The target is the bacterial UPF0102 protein SapgrDRAFT_0318: MAKHHKIGILGEKMALEYLLKQGYQLKAKNWRYGRAEIDLVVFKENILVFVEVKTRKNAAFGPPELAVTQKKQQLLFEAAAAYMHAENYEEEIRFDVIAIQLSAHEAIKHFEDAFFPIWDGNTN

The starting design is an 86-residue minibinder: DEDDEEAAELRAQIQEIVEQFKEQADALNEAGPDLESVKELFELAKETAAELLEFAEANKKVLKDVEKAIKRVGRIAFILYAKVLN

Here is the predicted structure of the unmutated complex.
Amino acid sequence: MAKHHKIGILGEKMALEYLLKQGYQLKAKNWRYGRAEIDLVVFKENILVFVEVKTRKNAAFGPPELAVTQKKQQLLFEAAAAYMHAENYEEEIRFDVIAIQLSAHEAIKHFEDAFFPIWDGNTN
Amino acid sequence: DEDDEEAAELRAQIQEIVEQFKEQADALNEAGPDLESVKELFELAKETAAELLEFAEANKKVLKDVEKAIKRVGRIAFILYAKVLN
């Protein structure tokens, strides 16, 4: 438990540093709404981007491991909408995935526009 | 050749479907959306996504176009949801 939390914190730090170097502006970290949490909220070129960070220490990611489940997408949908409402943001948005493999020499992979949730009609 | 021309025609149809959805979302936005009407828009978005997926089944060359279109449909509806959230 503590080991997984520590790896996740390191991965999020690496993802943020990567995004800042790419010219993104940080808007929020670990933004929570209900049971959902958005790892990073960043902004660049008039697009607000909600980022899911996936971190592994030793193993490469396969395509199923990069997928965001339907249930997770619904939670992220609600959290992102709540963020936009709270900040009175009504413009373009995107959902990205950043995959971090700590042991790899190319540790960071950024998947822009990785998914877009379609609301299932249920609320928390 | 023939497959490329078919894919180009399908891409045009995909774009028209997305524009029709956007027109309905824009009309809702001008009319004053609320949570119930946005719920109905998301039901339409799901139906639209299902229609778009049929194009990818018909021609795999348009799979990425279909995926992009479905994301755009979701994005259009999502922006309205964020406006009406309480």

The site combines a target helix carrying Phe77, Ala81 and Met84, a strand carrying Ile93, and a loop from Asp113 to Gly121, rich in aromatic side chains. The binder meets it with its second and third helices. All structures here, and all effects of sequence changes, are computed rather than measured. Each mutant swaps binder residues in the incumbent, the best design so far, and is compared with it.

What happens when leucine 35 goes to isoleucine and phenylalanine 42 to tyrosine, both in helix 2?

Result: Predicted binding is about the same, so the starting design stays. Ile35 still rests against the target's Trp119, and Tyr42 keeps the old ring's contacts with target Phe77, Ile118 and Trp119. Both swaps roughly preserve size and shape.

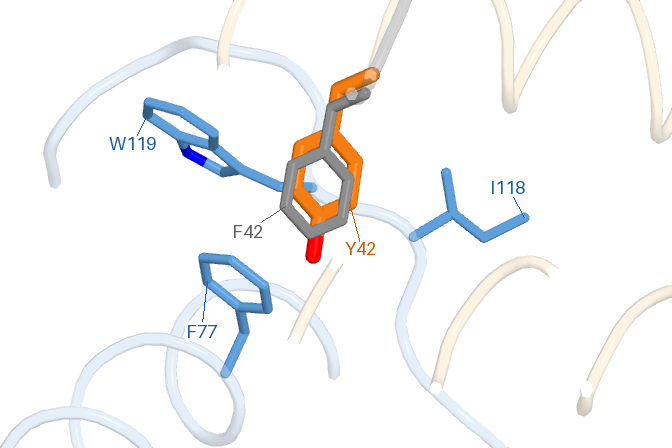
Phenylalanine 42 to tyrosine beside target Phe77, Ile118 and Trp119, with the old side chain gray, the new one orange and target residues blue. Here and below, any dashes link polar atoms that lie close in one sampled model; only those that persist from model to model count as bonds in the text.

How about alanine 45 to glutamate in helix 2, with arginine 75 to tyrosine in helix 3?

Result: The mutant is predicted to bind worse, and has no reliable pose. Arg75 forms salt bridges with target Glu92 and Asp113, which tyrosine cannot do. Glu45 also puts a charge where alanine grazed the target's nonpolar Ile118. Either could be responsible.

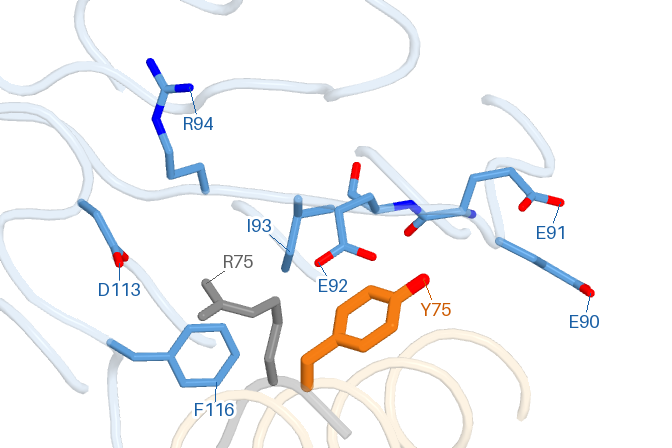
Arginine 75 to tyrosine, with target Glu92, Ile93, Asp113 and Phe116.

What do leucine 35 to phenylalanine and phenylalanine 42 to tryptophan do?

Result: The modelled interaction gets weaker. Phe35 loses hold of target Trp119, while Trp42 keeps only Ile118 of its target partners. The binder's Leu85 also loses a backbone hydrogen bond to target His85. The larger rings seem to fit this patch poorly.

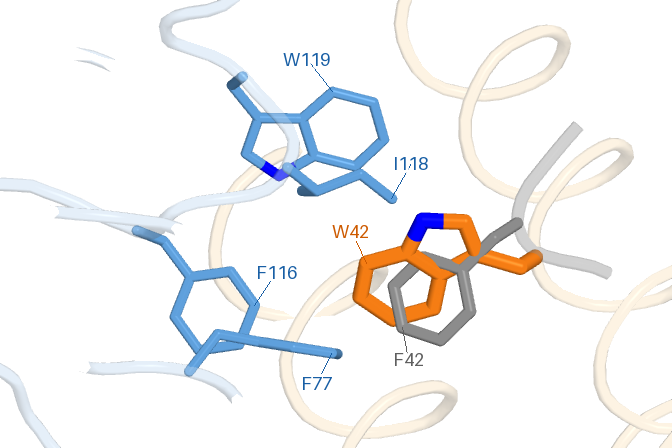
Phenylalanine 42 to tryptophan, with target Phe77, Ile118 and Trp119.

And lysine 39 to asparagine in helix 2, with isoleucine 79 to histidine in helix 3?

Result: The pair is predicted to diminish binding. Lysine's long chain lies against target Trp119, which the shorter asparagine hardly reaches. His79, previously a marginal position, gains contact with target Glu90 and a hydrogen bond to the Glu91 backbone. Losses elsewhere may outweigh that, as binder Leu35 leaves target Trp119 and binder Phe42 leaves target Ile118.

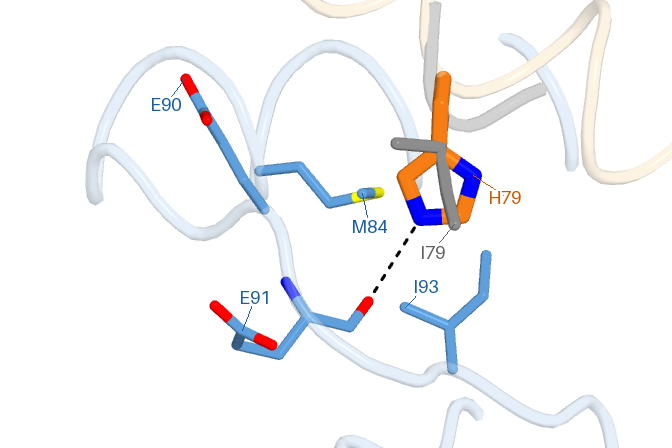
Isoleucine 79 to histidine, with target Met84, Glu90, Glu91 and Ile93.

What comes of glutamate 16 to alanine in helix 1 and phenylalanine 55 to valine in helix 2?

Result: Predicted binding is essentially unchanged, and the incumbent stays. Neither position touches the target consistently, before or after.

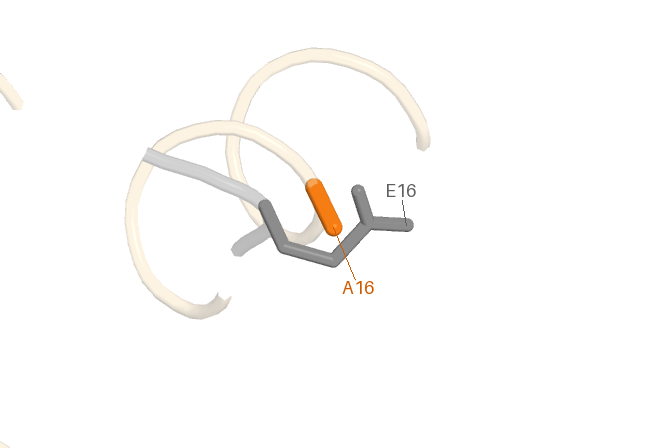
Glutamate 16 to alanine, with no target residue close enough to draw.

What about glutamate 19 to aspartate in helix 1 and alanine 82 to glutamine in helix 3?

Result: This mutant is predicted to bind far better and becomes the incumbent. The binder's Ala82 touched target Ala81 and Met84. Gln82 keeps Met84, and its amide reaches the backbone of target Tyr89 for a hydrogen bond. Binder Lys71 gains a salt bridge to target Asp113, although binder Arg75 loses its bridge to Glu92. Asp19 sits away from the interface, making glutamine the likelier cause, but neither swap is tested alone.

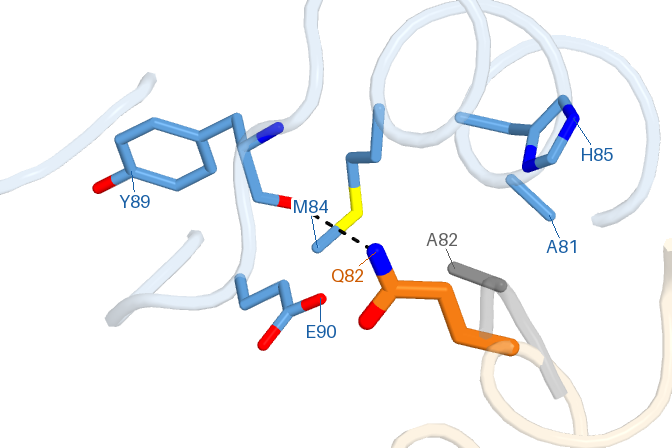
Alanine 82 to glutamine, with target Ala81, Met84 and Tyr89.

How does the new incumbent respond to phenylalanine 42 to tyrosine with glutamate 43 to tryptophan?

Result: The modelled interaction gets much weaker, with no dependable pose. Tyr42 was tolerated in an earlier background, so suspicion falls on Trp43, a bulky ring where glutamate only brushed target Asp120.

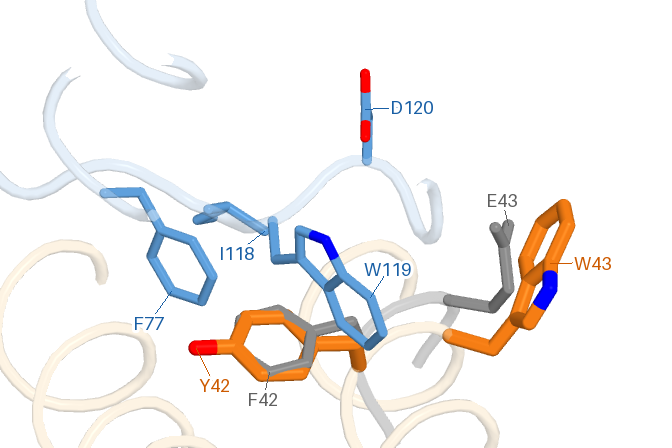
Phenylalanine 42 to tyrosine and glutamate 43 to tryptophan, with target Phe77, Ile118, Trp119 and Asp120.

What follows from lysine 46 to tyrosine in helix 2 and arginine 75 to leucine?

Result: Predicted binding falls sharply. Tyr46 packs against target Ile118 and Trp119, which lysine merely skimmed. Leu75, however, trades the Asp113 salt bridge and Phe116 contact for a contact with target Ile93. Binder Lys71 and Phe78 also lose some of their hold on the target loop. New contacts elsewhere apparently cannot replace that anchoring.

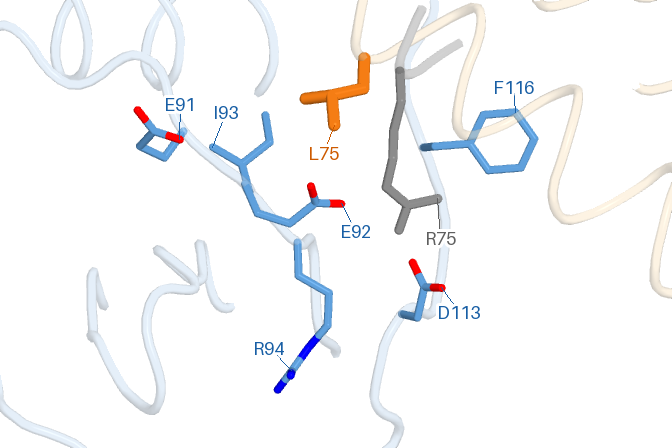
Arginine 75 to leucine, with target Ile93, Asp113 and Phe116.

What if lysine 71 goes to valine and arginine 75 to tryptophan, both in helix 3?

Result: The mutant is predicted to bind far worse, and no trustworthy pose emerges. Both original residues pair with the negatively charged target Asp113 and lie against Phe116. The replacements are uncharged, so losing both salt bridges is a plausible cause.

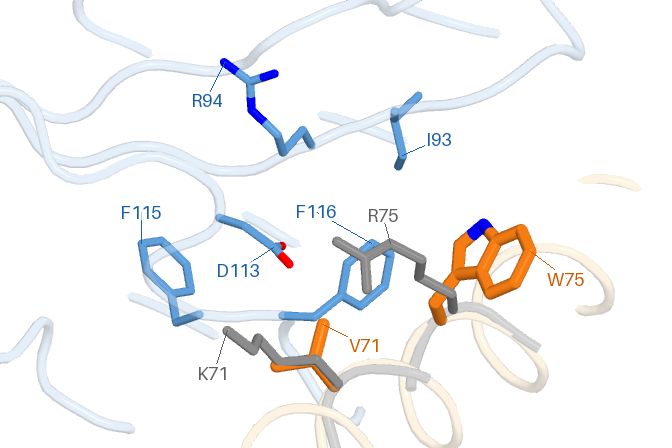
Lysine 71 to valine and arginine 75 to tryptophan, laid onto the earlier design's pose, with target Asp113, Phe115 and Phe116.

How do glycine 74 to leucine and glutamine 82 to tyrosine fare in helix 3?

Result: They are predicted to diminish binding greatly, leaving the pose uncertain. Gly74 lies just off target Phe116, Pro117 and Ile118, where leucine may not fit. Tyr82 also removes the amide that reached target Tyr89. The two effects cannot be separated.

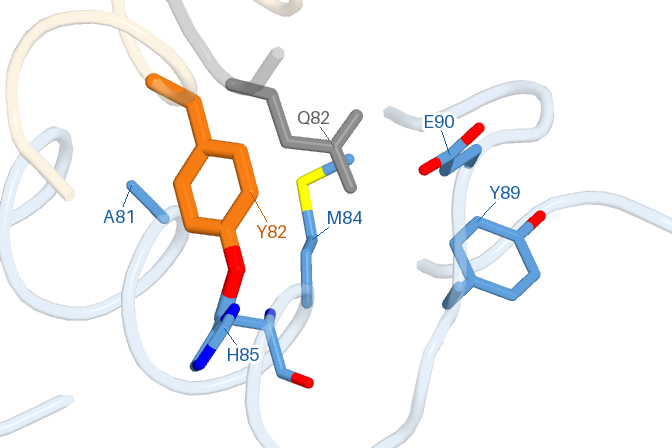
Glutamine 82 to tyrosine, with target Met84, His85 and Tyr89.

What about isoleucine 70 to methionine and phenylalanine 78 to tyrosine, in the same helix?

Result: The modelled interaction weakens greatly. Position 70 stays on the fringe of target Ile118. Tyr78 keeps the ring's contacts with target Phe77, Ala81, Met84, Ile93 and Phe116, and adds hydrogen bonds to the Phe77 and Ala81 backbone, while binder Leu85 slips off target Ala81. These contacts do not explain so large a drop, though burying a hydroxyl in a greasy pocket may be costly.

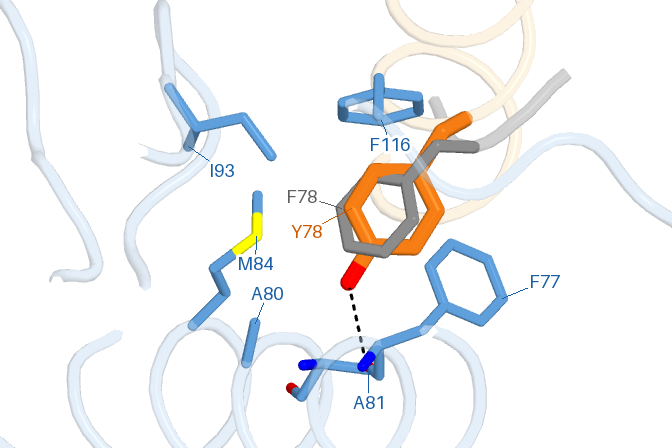
Phenylalanine 78 to tyrosine, with target Phe77, Ala81, Met84, Ile93 and Phe116.

What is the effect of lysine 71 to leucine with arginine 75 to lysine?

Result: This mutant is predicted to bind worse. Lys75 preserves arginine's contacts with target Asp113 and Phe116. Leu71 still touches target Asp113, Phe115 and Phe116, but loses both the salt bridge and the hydrogen bond to the Asp113 backbone. Packing alone seems insufficient at position 71.

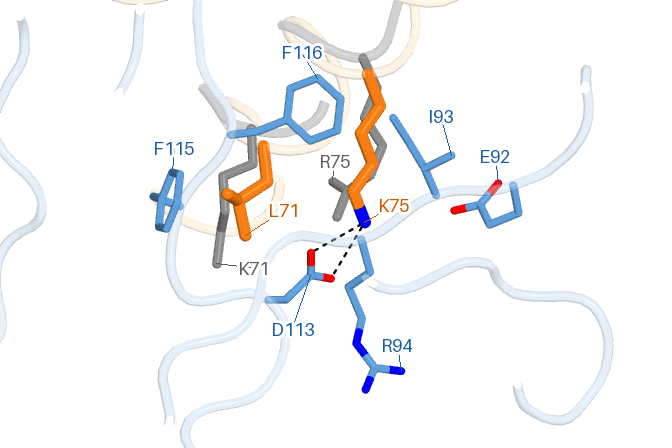
Lysine 71 to leucine and arginine 75 to lysine, with target Asp113, Phe115 and Phe116.

And lysine 39 to glutamine with lysine 71 to glutamate?

Result: Predicted binding drops steeply, and the model finds no convincing pose. Glu71 would face target Asp113 with a like charge, probably turning attraction into repulsion. Gln39 may also cover target Trp119 less well than lysine.

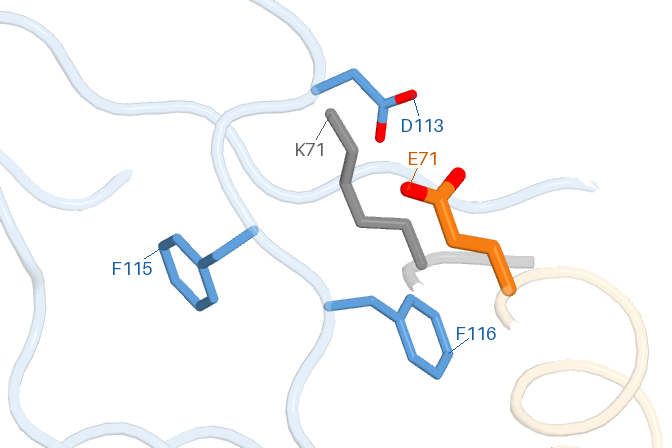
Lysine 71 to glutamate, with target Asp113, Phe115 and Phe116.

What happens with phenylalanine 42 to leucine and arginine 75 to lysine?

Result: The modelled interaction becomes far weaker. Lys75 keeps its contacts and adds a salt bridge to target Glu92 and a hydrogen bond to the Ile93 backbone. Leu42, though, no longer reaches target Ile118, and binder Leu35 and Tyr81 both lose target Trp119. This suggests that the ring at 42 supports the surrounding hydrophobic cluster.

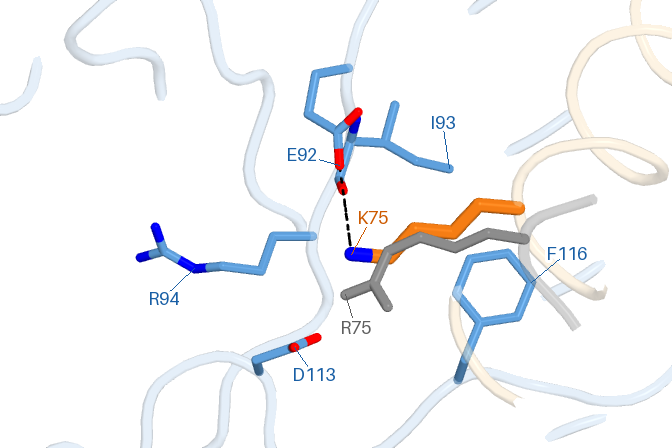
Arginine 75 to lysine, with target Glu92, Ile93, Asp113 and Phe116.

What do aspartate 34 to threonine and leucine 85 to proline, both in binder loops, do?

Result: The pair is predicted to boost binding, and this mutant becomes the incumbent. Position 34 has no lasting target contact either way, and Pro85 gives up leucine's contact with target Ala81. The contacts do not explain the gain; an effect on the binder's own backbone is possible.

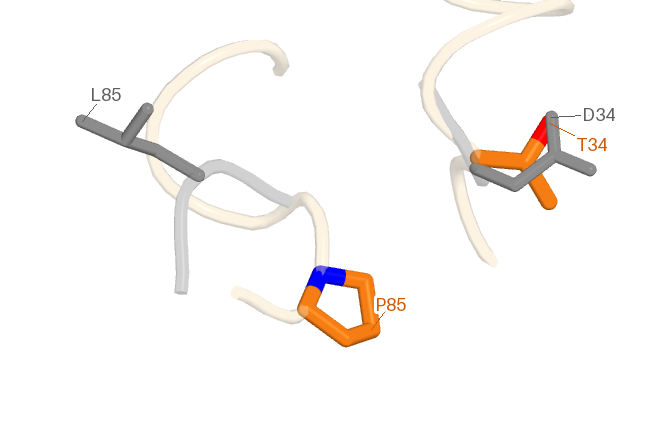
Leucine 85 to proline and aspartate 34 to threonine, with the old binder laid onto the new pose and no target residue close enough to draw.

How about phenylalanine 42 to histidine, with tyrosine 81 to glutamate in helix 3?

Result: The mutant is predicted to bind much worse. His42 scarcely reaches target Trp119, and Glu81 loses tyrosine's contacts with target Phe77, Ala81 and Trp119. Binder Leu35 and Lys39 let go of Trp119 too. Polar replacements appear to undo the aromatic cluster, despite new contacts around target Glu92.

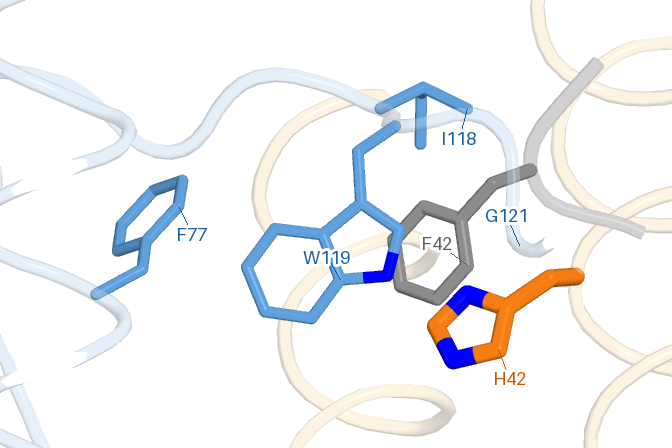
Phenylalanine 42 to histidine, with target Phe77, Ile118 and Trp119.

The best design overall carries glutamate 19 to aspartate, aspartate 34 to threonine, alanine 82 to glutamine and leucine 85 to proline: DEDDEEAAELRAQIQEIVDQFKEQADALNEAGPTLESVKELFELAKETAAELLEFAEANKKVLKDVEKAIKRVGRIAFILYQKVPN

It is predicted to bind far better than the start, with a confidently modelled interface.

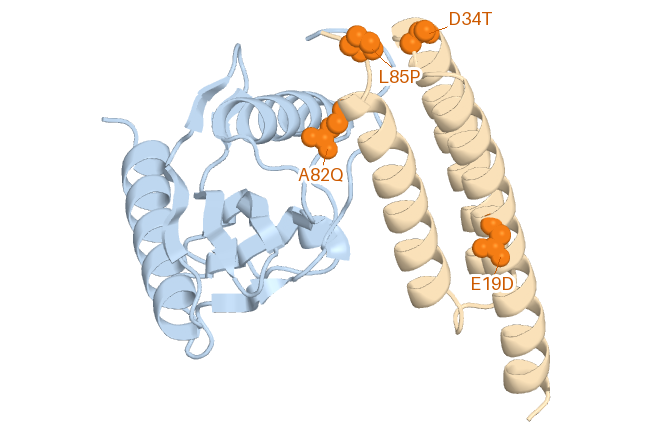
The whole final complex, with the target pale blue, the binder pale orange and the side chains that differ from the start as orange spheres.

The predictions favor a binder that covers the target's hydrophobic surface and supplies positive charge beside its Asp113. Binder Phe42 and Tyr81 provide rings against target Phe77 and Trp119, with Leu35 and the long chain of Lys39 also covering Trp119. Phe78 suits the nonpolar pocket between target Met84, Ile93 and Phe116. Lys71 and Arg75 pair with Asp113 while lying against Phe116. Gln82 beside target Met84 belongs to the favored combination, although its hydrogen bond to Tyr89 is absent from the final model.

Because swaps come in pairs, the cautions are inferences. The predictions disfavor removing the positive charge at binder positions 71 or 75, putting leucine, histidine or tryptophan at 42, adding a hydroxyl at 78, placing an acid at 81, and adding bulk at 43 or 74.